# Designing a minibinder against thioredoxin 1

The target is thioredoxin 1 from Pseudomonadota.

Target sequence: MAEIISLGTDNFSRVVNHGLDEAVIYFFASWCRPCRTMRPVFDELVLRGLPSGVSFGIVDIGQAPTIAQTYGIRSVPSVGIFRQGKLLAVVPGEVSIDEVLSRVQRALGPQFL

Starting binder sequence: RPSGEIRVRRLSEDTTELTMDLPEARITMEVGPAKDYPNDPERPHAFPEIRRANGTAYALWPRPVESLEEAKAWMREIAEEL

The two are predicted to dock like this:
């Protein structure tokens, strides 16, 4: 089963920029009501997994606001799609799993679906 | 673009909800204590949430506010950017 990596100020650069090839990262905050609705959608994506070993992570921007600032994340929930430390796309808001999968395919290429 | 009317509803002794309906979105803003927000916990904050007509919902970064009138002004700014 794919695991969700808990990311914060201490490990984001080491894990995302230097450790992983591709990652799909969920940005949330504890004060964010739509995040409660989107979290099961992200969990289902993780359960399905993606081909080619794409990694999954979460970031609490309330605890790590500098990460949100670095990547221009201005709202939550958001799903960020990363390749080799570079943010390729952001899926803002609570959305369906089909929308997330579509955006991952567009950003990473069709072989990842 | 003209903003919608702002509706005010008191939720509790320290929390008030503002709502603005627009043609393609609803903006809701809860004004009250800074909950689970590590910056400036002594000041009341406004917590905006936008729900688009297509069902997509999201929250913006909260801000401290000194009054409901300040929160309403921010809500109008958000509305103009939608």
């Amino acid at each position: 089963m794919a695991e969700i990596i808990s990311l914060g100020t201490d490990n984001f650069s080491r894990v995302v920029n230097h450790g992983l090839d591709e990652a799909v990262i969920y940005f949330f905050a504890s004060w964010c009501r739509p995040c409660r609705t989107m979290r099961p959608v992200f969990d289902e994506l993780v359960l399905r997994g993606l081909p080619s070993g794409v990694s999954f992570g979460i970031v609490d921007i309330g605890q790590a606001p500098t990460i949100a600032q670095t990547y221009g994340i201005r709202s939550v929930p958001s799903v960020g799609i990363f390749r080799q430390g570079k943010l390729l796309a952001v899926v803002p808001g609570e959305v369906s799993i089909d929308e997330v999968l579509s955006r991952v395919q567009r950003a990473l290429g069709p072989q990842f679906l | 673009r003209p903003s919608g009317e702002i509706r005010v509803r008191r939720l509790s002794e320290d929390t008030t909800e503002l709502t603005m309906d627009l043609p393609e979105a609803r903006i809701t803003m809860e004004v009250g204590p800074a909950k689970d927000y590590p910056n400036d916990p002594e000041r009341p904050h406004a917590f905006p949430e936008i729900r688009r007509a297509n069902g997509t919902a999201y929250a913006l970064w909260p801000r401290p506010v000194e009054s409901l009138e300040e929160a309403k002004a921010w809500m109008r700014e958000i509305a103009e950017e939608l």

The structures and binding effects described here come from computation rather than measurement.

## The strand that pairs with the target

The first step changes the binder's tyrosine 37 to phenylalanine and alanine 59 to threonine. The predicted outcome is a loss of affinity. Phe37 rests on the target's Trp31, which the tyrosine only grazes. Thr59 keeps the backbone hydrogen bond to target Val76 and the contact with Cys32, but leaves Trp31. Either edit could be responsible, and the starting design remains the current lead.

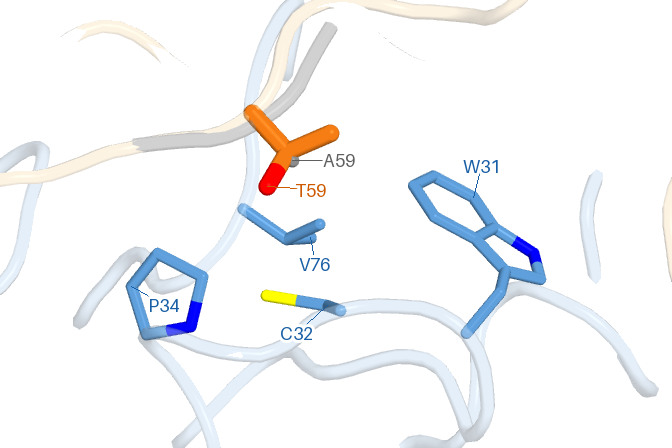
Alanine 59 to threonine beside target Trp31, Cys32 and Val76, with the old side chain gray, the new one orange and target residues blue. Each close-up shows one of several predicted models, with close polar atoms joined by dashes; the description keeps to bonds found in a majority of the models.

Changing alanine 57 to glutamate and alanine 59 to serine is predicted to leave a much weaker binder. Both positions keep their contacts, but Glu57 sits near the target's Glu94, and the binder's Arg51 loses its salt bridge to that residue. Repulsion between the carboxylates is a plausible contributor.

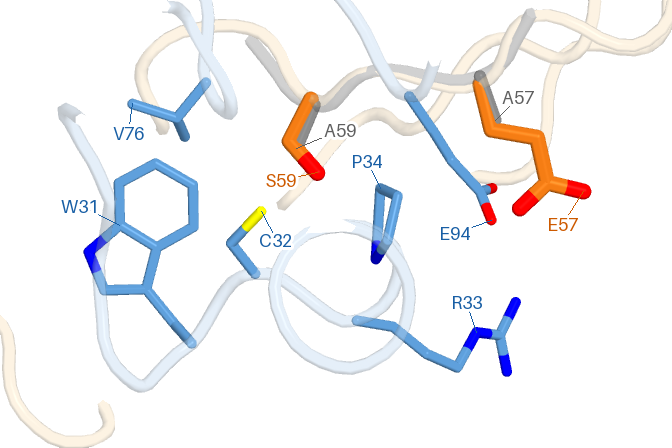
Alanine 59 to serine and alanine 57 to glutamate, with target Trp31, Cys32, Pro34 and Glu94.

Three binder edits, phenylalanine 47 to glutamate, arginine 51 to isoleucine and alanine 57 to glycine, are expected to lower affinity sharply. No reliable bound structure emerges. The original side chains meet the target's Trp31, Glu94 and Pro34 respectively, so several supports probably disappear together.

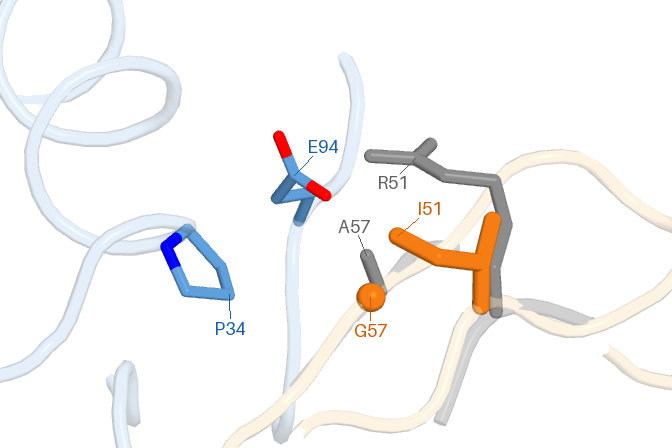
Alanine 57 to glycine and arginine 51 to isoleucine, with target Pro34 and Glu94.

With glutamate 49 changed to tyrosine and alanine 57 to histidine, the target is predicted to be engaged less well than by the current lead. Tyr49 lies against target Arg33 and Pro34 but cannot replace the salt bridge to Arg33. His57 adds contact with target Glu94, while the binder's Arg51 loses its bridge there and Asp36 leaves target Ser30. The added packing apparently fails to compensate.

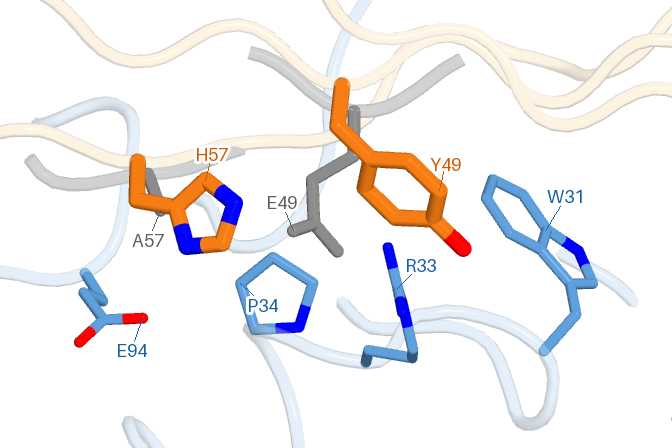
Alanine 57 to histidine and glutamate 49 to tyrosine, with target Arg33, Pro34 and Glu94.

The next step changes glutamate 30 to aspartate and alanine 57 to glutamine. The predicted outcome is a large loss of affinity. Binder position 30 only brushes target Arg33 in either form. Gln57 retains the alanine's contacts, yet the binder's Arg51 and Asp36 again lose their partners. Since glutamine is neutral, bulk at position 57 may matter as well as charge.

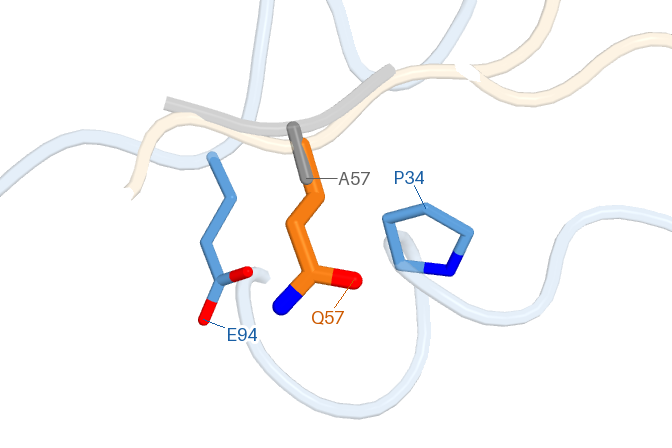
Alanine 57 to glutamine, with target Pro34 and Glu94.

## The surface around the target's Trp31

Changing proline 38 to leucine, phenylalanine 47 to isoleucine and alanine 59 to glutamine should, by prediction, leave a far weaker binder. The complex cannot be modelled with confidence. In the current lead, Pro38 touches target Gly62, while Phe47 and Ala59 meet target Trp31. A long glutamine may fit poorly where the two backbones pair, although its effect is not isolated.

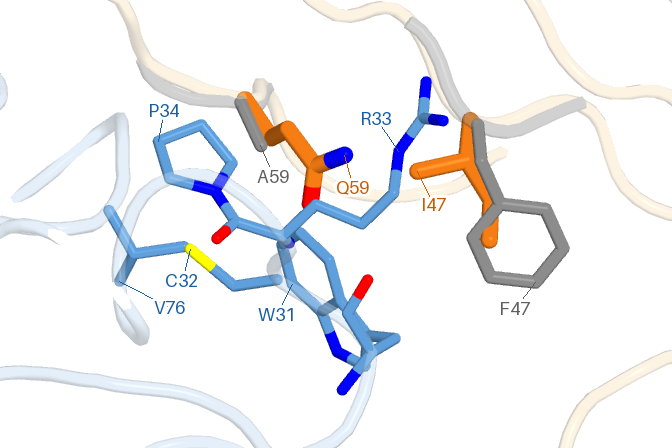
Alanine 59 to glutamine and phenylalanine 47 to isoleucine, with target Trp31, Cys32 and Val76.

Together, asparagine 39 to phenylalanine, threonine 56 to serine and alanine 59 to threonine are expected to raise affinity. Asn39 has no lasting contact, whereas Phe39 lays an aromatic ring against the target's Trp31. Ser56 trades packing on target Gly93 for a hydrogen bond to the Glu94 backbone. Thr59 meets target Cys32 and Pro34 and keeps its backbone bond, though the binder's Asp36 slips from target Ser30. Thr59 also appears in the first step, so its value may depend on its companions. All three edits pass into the current lead.

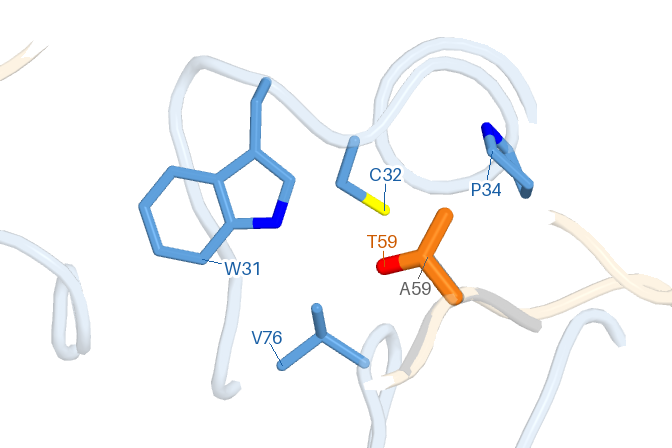
Alanine 59 to threonine, with target Trp31, Cys32, Pro34 and Val76.

With proline 38 changed to leucine, phenylalanine 47 to tyrosine and arginine 51 to lysine, modelled binding is far poorer than the current lead's. Leu38 reaches target Gln63 as well as Gly62, and both Tyr47 and the binder's Lys35 touch target Trp31. Lys51, however, makes no salt bridge to target Glu94. Arginine's reach and forked guanidinium group may be needed in addition to its charge.

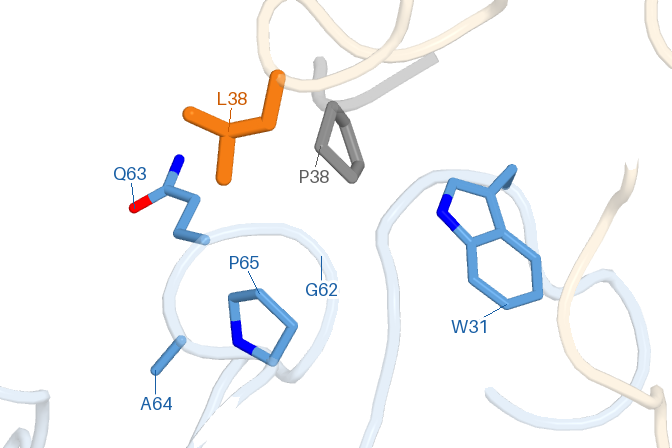
Proline 38 to leucine, with target Trp31, Gly62 and Gln63.

Next, phenylalanine 39 goes to leucine, threonine 59 to arginine and proline 62 to glycine. The predicted outcome is a severe loss of affinity, with no dependable placement on the target. Two rings that cover target Trp31 are removed, and arginine is probably too large for the threonine's place against target Cys32 and Pro34.

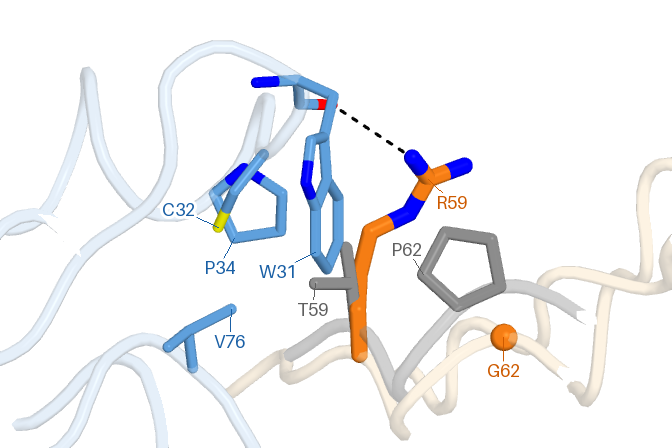
Threonine 59 to arginine and proline 62 to glycine, with target Trp31, Cys32 and Pro34.

Changing tyrosine 37 to phenylalanine, phenylalanine 39 to tyrosine and arginine 51 to asparagine is predicted to make a much weaker binder. The bound arrangement is too uncertain to yield contacts. The aromatic edits are chemically modest, so the loss of the arginine that pairs with target Glu94 is a likely suspect.

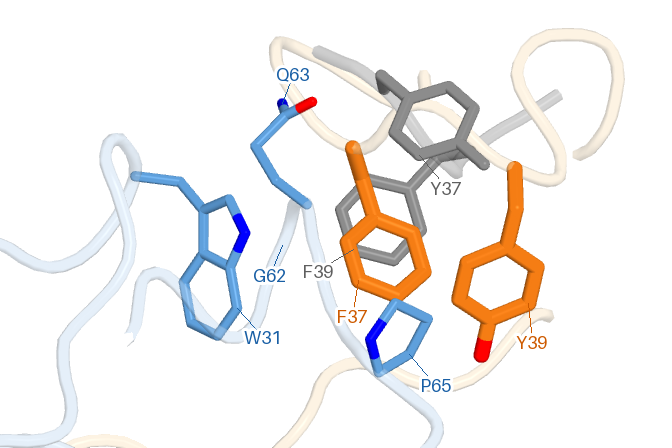
Tyrosine 37 to phenylalanine and phenylalanine 39 to tyrosine, with target Trp31, Gly62 and Gln63.

The binder edits serine 56 to alanine, leucine 60 to valine and tryptophan 61 to phenylalanine are expected to lower affinity. Val60 stays peripheral, Phe61 still meets target Trp31, Ile61 and Pro65, and Thr59 shifts from target Pro34 to Trp31. Ala56 has no hydroxyl to bond with the target's Glu94 backbone, which may account for part of the decline.

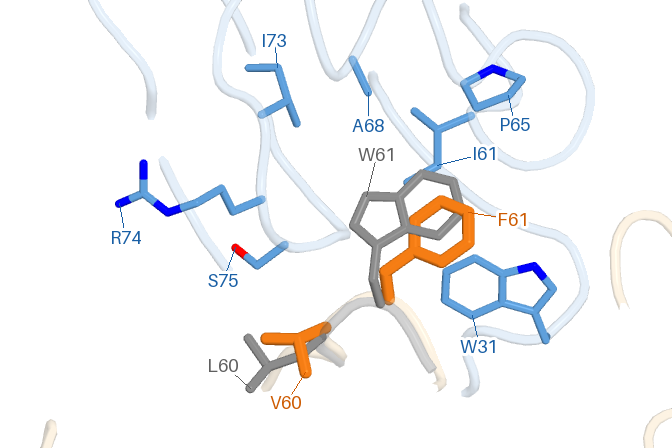
Tryptophan 61 to phenylalanine and leucine 60 to valine, with target Trp31, Ile61, Pro65 and Ser75.

With phenylalanine 39 changed to aspartate, alanine 57 to serine and threonine 59 to glycine, the target is predicted to be engaged far less well. No trustworthy complex is obtained. The edits strip nonpolar surface from positions facing target Trp31, Cys32 and Pro34, a patch that presumably offers little to a carboxylate or hydroxyl.

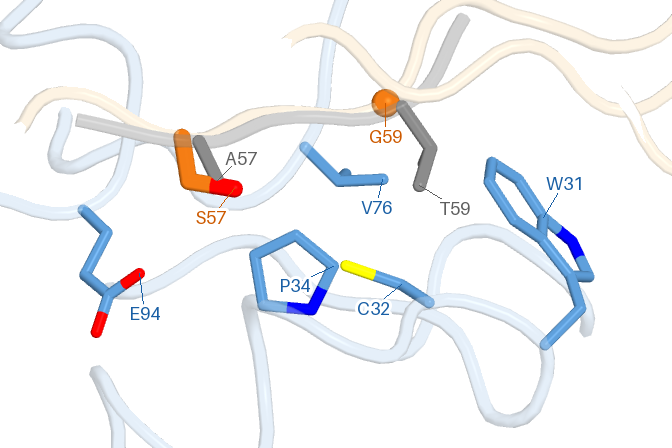
Alanine 57 to serine and threonine 59 to glycine, with target Cys32, Pro34, Val76 and Glu94.

The following step changes aspartate 36 to glutamine and proline 38 to serine. The predicted outcome is a loss of affinity. Gln36 gains hydrogen bonds to target Ser30 and Trp31, while Ser38 loosens the contact with target Gly62. The binder's Phe39 and Trp61 both leave target Trp31 and pick up contacts with Pro65 and Ala68 respectively, and its Glu30 loses a salt bridge to target Arg33. Proline's rigidity may help hold this loop in position.

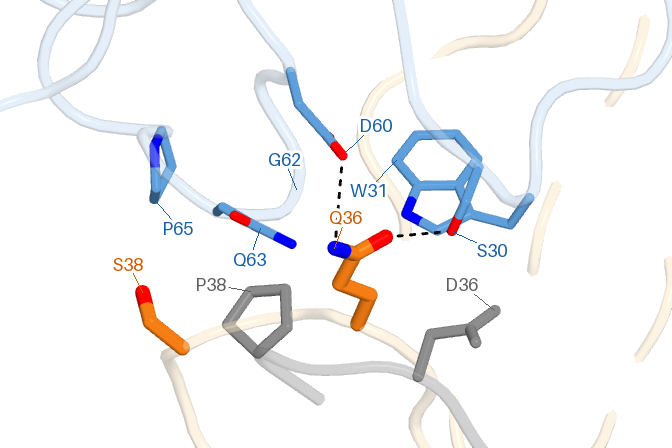
Aspartate 36 to glutamine and proline 38 to serine, with target Ser30, Trp31, Gly62 and Gln63.

## The target's Glu94 loop and the flanking contacts

Changing arginine 51 to leucine and alanine 57 to glycine leaves a much weaker binder in the prediction. Leu51 cannot pair with target Glu94. Gly57 still bonds to that residue through its backbone, but has no methyl group to rest on target Pro34. The bridge from binder Glu30 to target Arg33 also goes. Backbone bonding seems unable to make up for these losses.

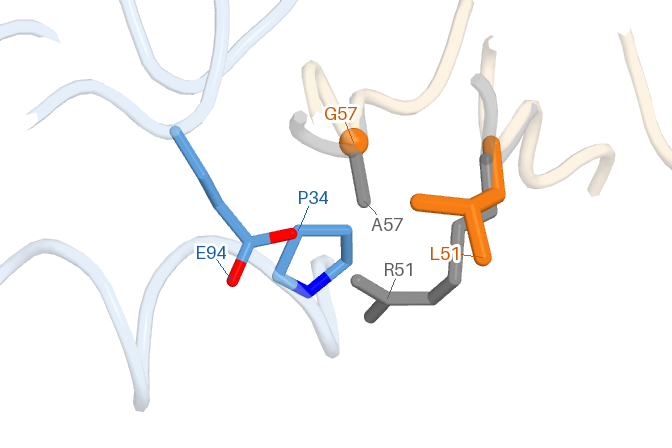
Alanine 57 to glycine and arginine 51 to leucine, with target Pro34 and Glu94.

Serine 56 to asparagine, together with tryptophan 61 to leucine, is expected to raise affinity. The Asn56 amide bonds to the backbone of target Pro92 as well as Glu94, and the residue lies against Gly93. Leu61 gives up the tryptophan's packing but makes a backbone hydrogen bond with target Arg74. The binder's Pro38 leaves target Gly62, and Thr59 moves from target Pro34 to Trp31. The new hydrogen bonds plausibly outweigh the lost packing, and both edits enter the current lead.

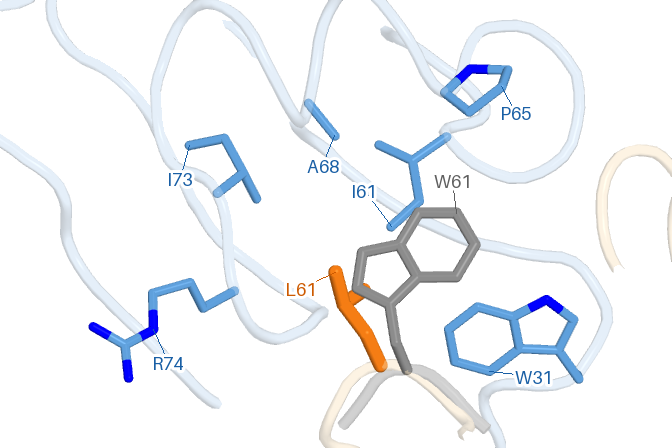
Tryptophan 61 to leucine, with target Trp31, Ile61, Pro65 and Arg74.

With serine 3 changed to glutamate, tyrosine 37 to phenylalanine and glycine 55 to asparagine, predicted binding falls below that of the current lead. Binder position 3 stays clear of the target, positions 37 and 55 only skim it, and Pro38 regains target Gly62. The contacts do not explain the decline.

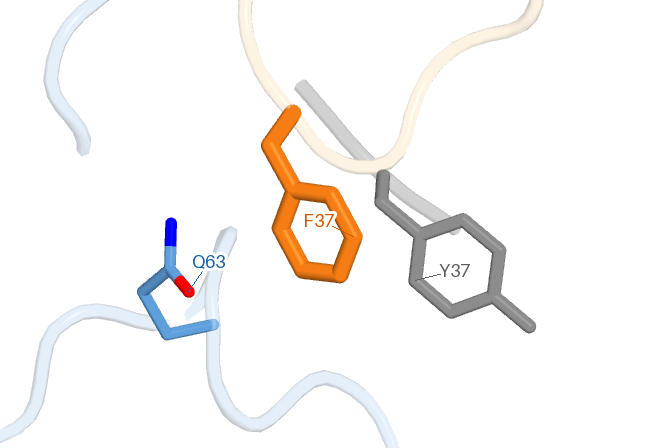
Tyrosine 37 to phenylalanine, with target Gln63.

Another step pairs tyrosine 37 to phenylalanine with asparagine 56 to serine. The predicted outcome is a loss of affinity. Ser56 keeps the bond to the target's Glu94 backbone but misses Pro92 and Gly93. This supports a role for asparagine's longer reach, although Phe37 accompanies a predicted loss wherever it appears and may share responsibility.

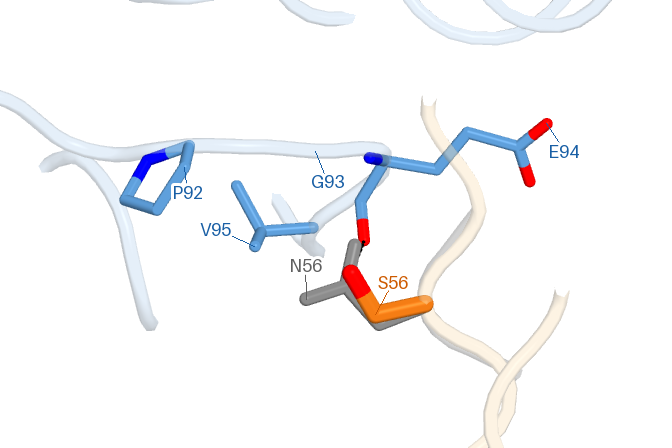
Asparagine 56 to serine, with target Pro92, Gly93 and Glu94.

Changing glycine 55 to asparagine, leucine 61 to tryptophan and tryptophan 74 to phenylalanine is predicted to leave a stronger binder. Trp61 surrenders the backbone bond to target Arg74 and again spans target Trp31, Ile61 and Pro65. The binder's Tyr37 and Pro38 settle on target Gln63 and Gly62, while Thr59 leaves Trp31. Asn55 hardly meets the target, and Phe74, in the binder's helix, has no stable contact with it. Restored aromatic packing alongside Asn56 is an attractive explanation, but no edit is tested alone. All three join the current lead.

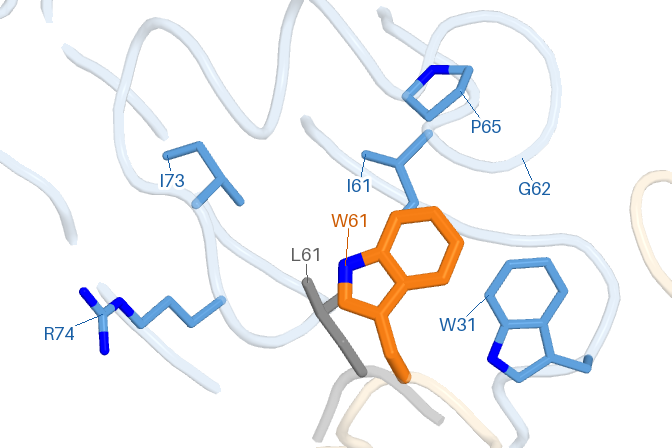
Leucine 61 to tryptophan, with target Trp31, Ile61, Pro65 and Arg74.

The binder edits glutamate 30 to glycine and glutamate 49 to valine are expected to lower affinity. Val49 preserves the contact with target Pro34, but Gly30 abandons the salt bridge to target Arg33. Removing both acids probably leaves that arginine without a partner, so the current lead stands.

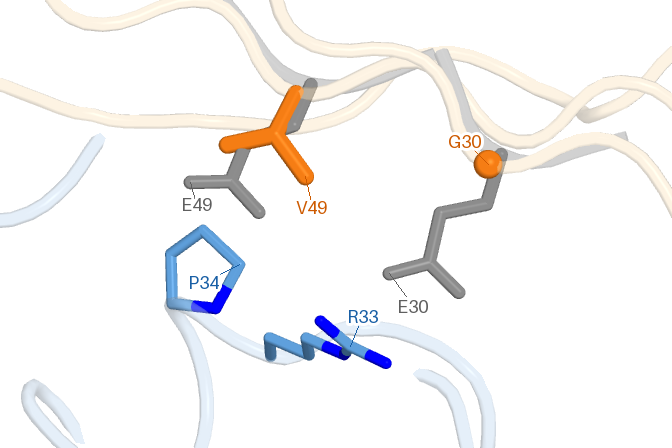
Glutamate 49 to valine and glutamate 30 to glycine, with target Arg33 and Pro34.

## What the target favors

The best design carries Phe39, Asn55, Asn56, Thr59 and Phe74 as its differences from the start. It is predicted to bind far better than the starting design, and its interface is modelled with confidence.

Final binder sequence: RPSGEIRVRRLSEDTTELTMDLPEARITMEVGPAKDYPFDPERPHAFPEIRRANNNAYTLWPRPVESLEEAKAFMREIAEEL

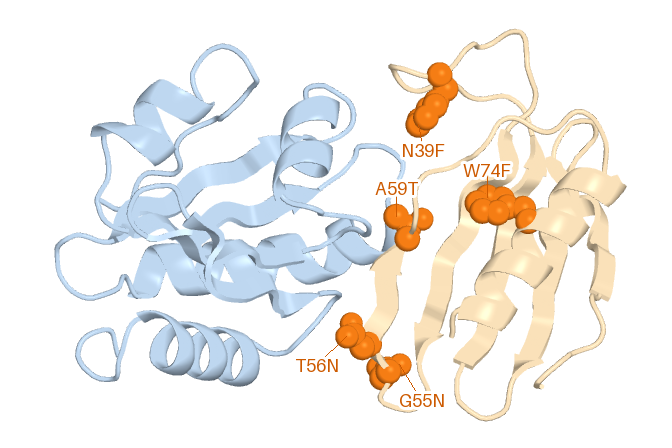
The final complex, with the target pale blue, the binder pale orange and side chains that differ from the start as orange spheres.

The predictions favor a binder strand whose positions 57 and 59 bond to the backbone of target Glu94 and Val76. Both suit compact side chains: alanine at 57, and threonine or alanine at 59. Asparagine at 56 extends the hydrogen bonding to target Pro92. The target's Trp31 is best surrounded by rings, supplied by the binder's Phe39, Phe47, Trp61 and Pro62, with Tyr37 and Pro38 covering target Gly62 and Gln63. Opposite charges complete the interface, with binder Arg51 on target Glu94 and binder Glu30 on target Arg33.

Because the edits come in groups, these preferences are inferences. The predictions argue against glycine or long side chains at binder positions 57 and 59, serine at 57, and phenylalanine at 37. They also discourage placing an acid near target Glu94 or Trp31 at positions 57, 39 or 47, and replacing Arg51, even with lysine.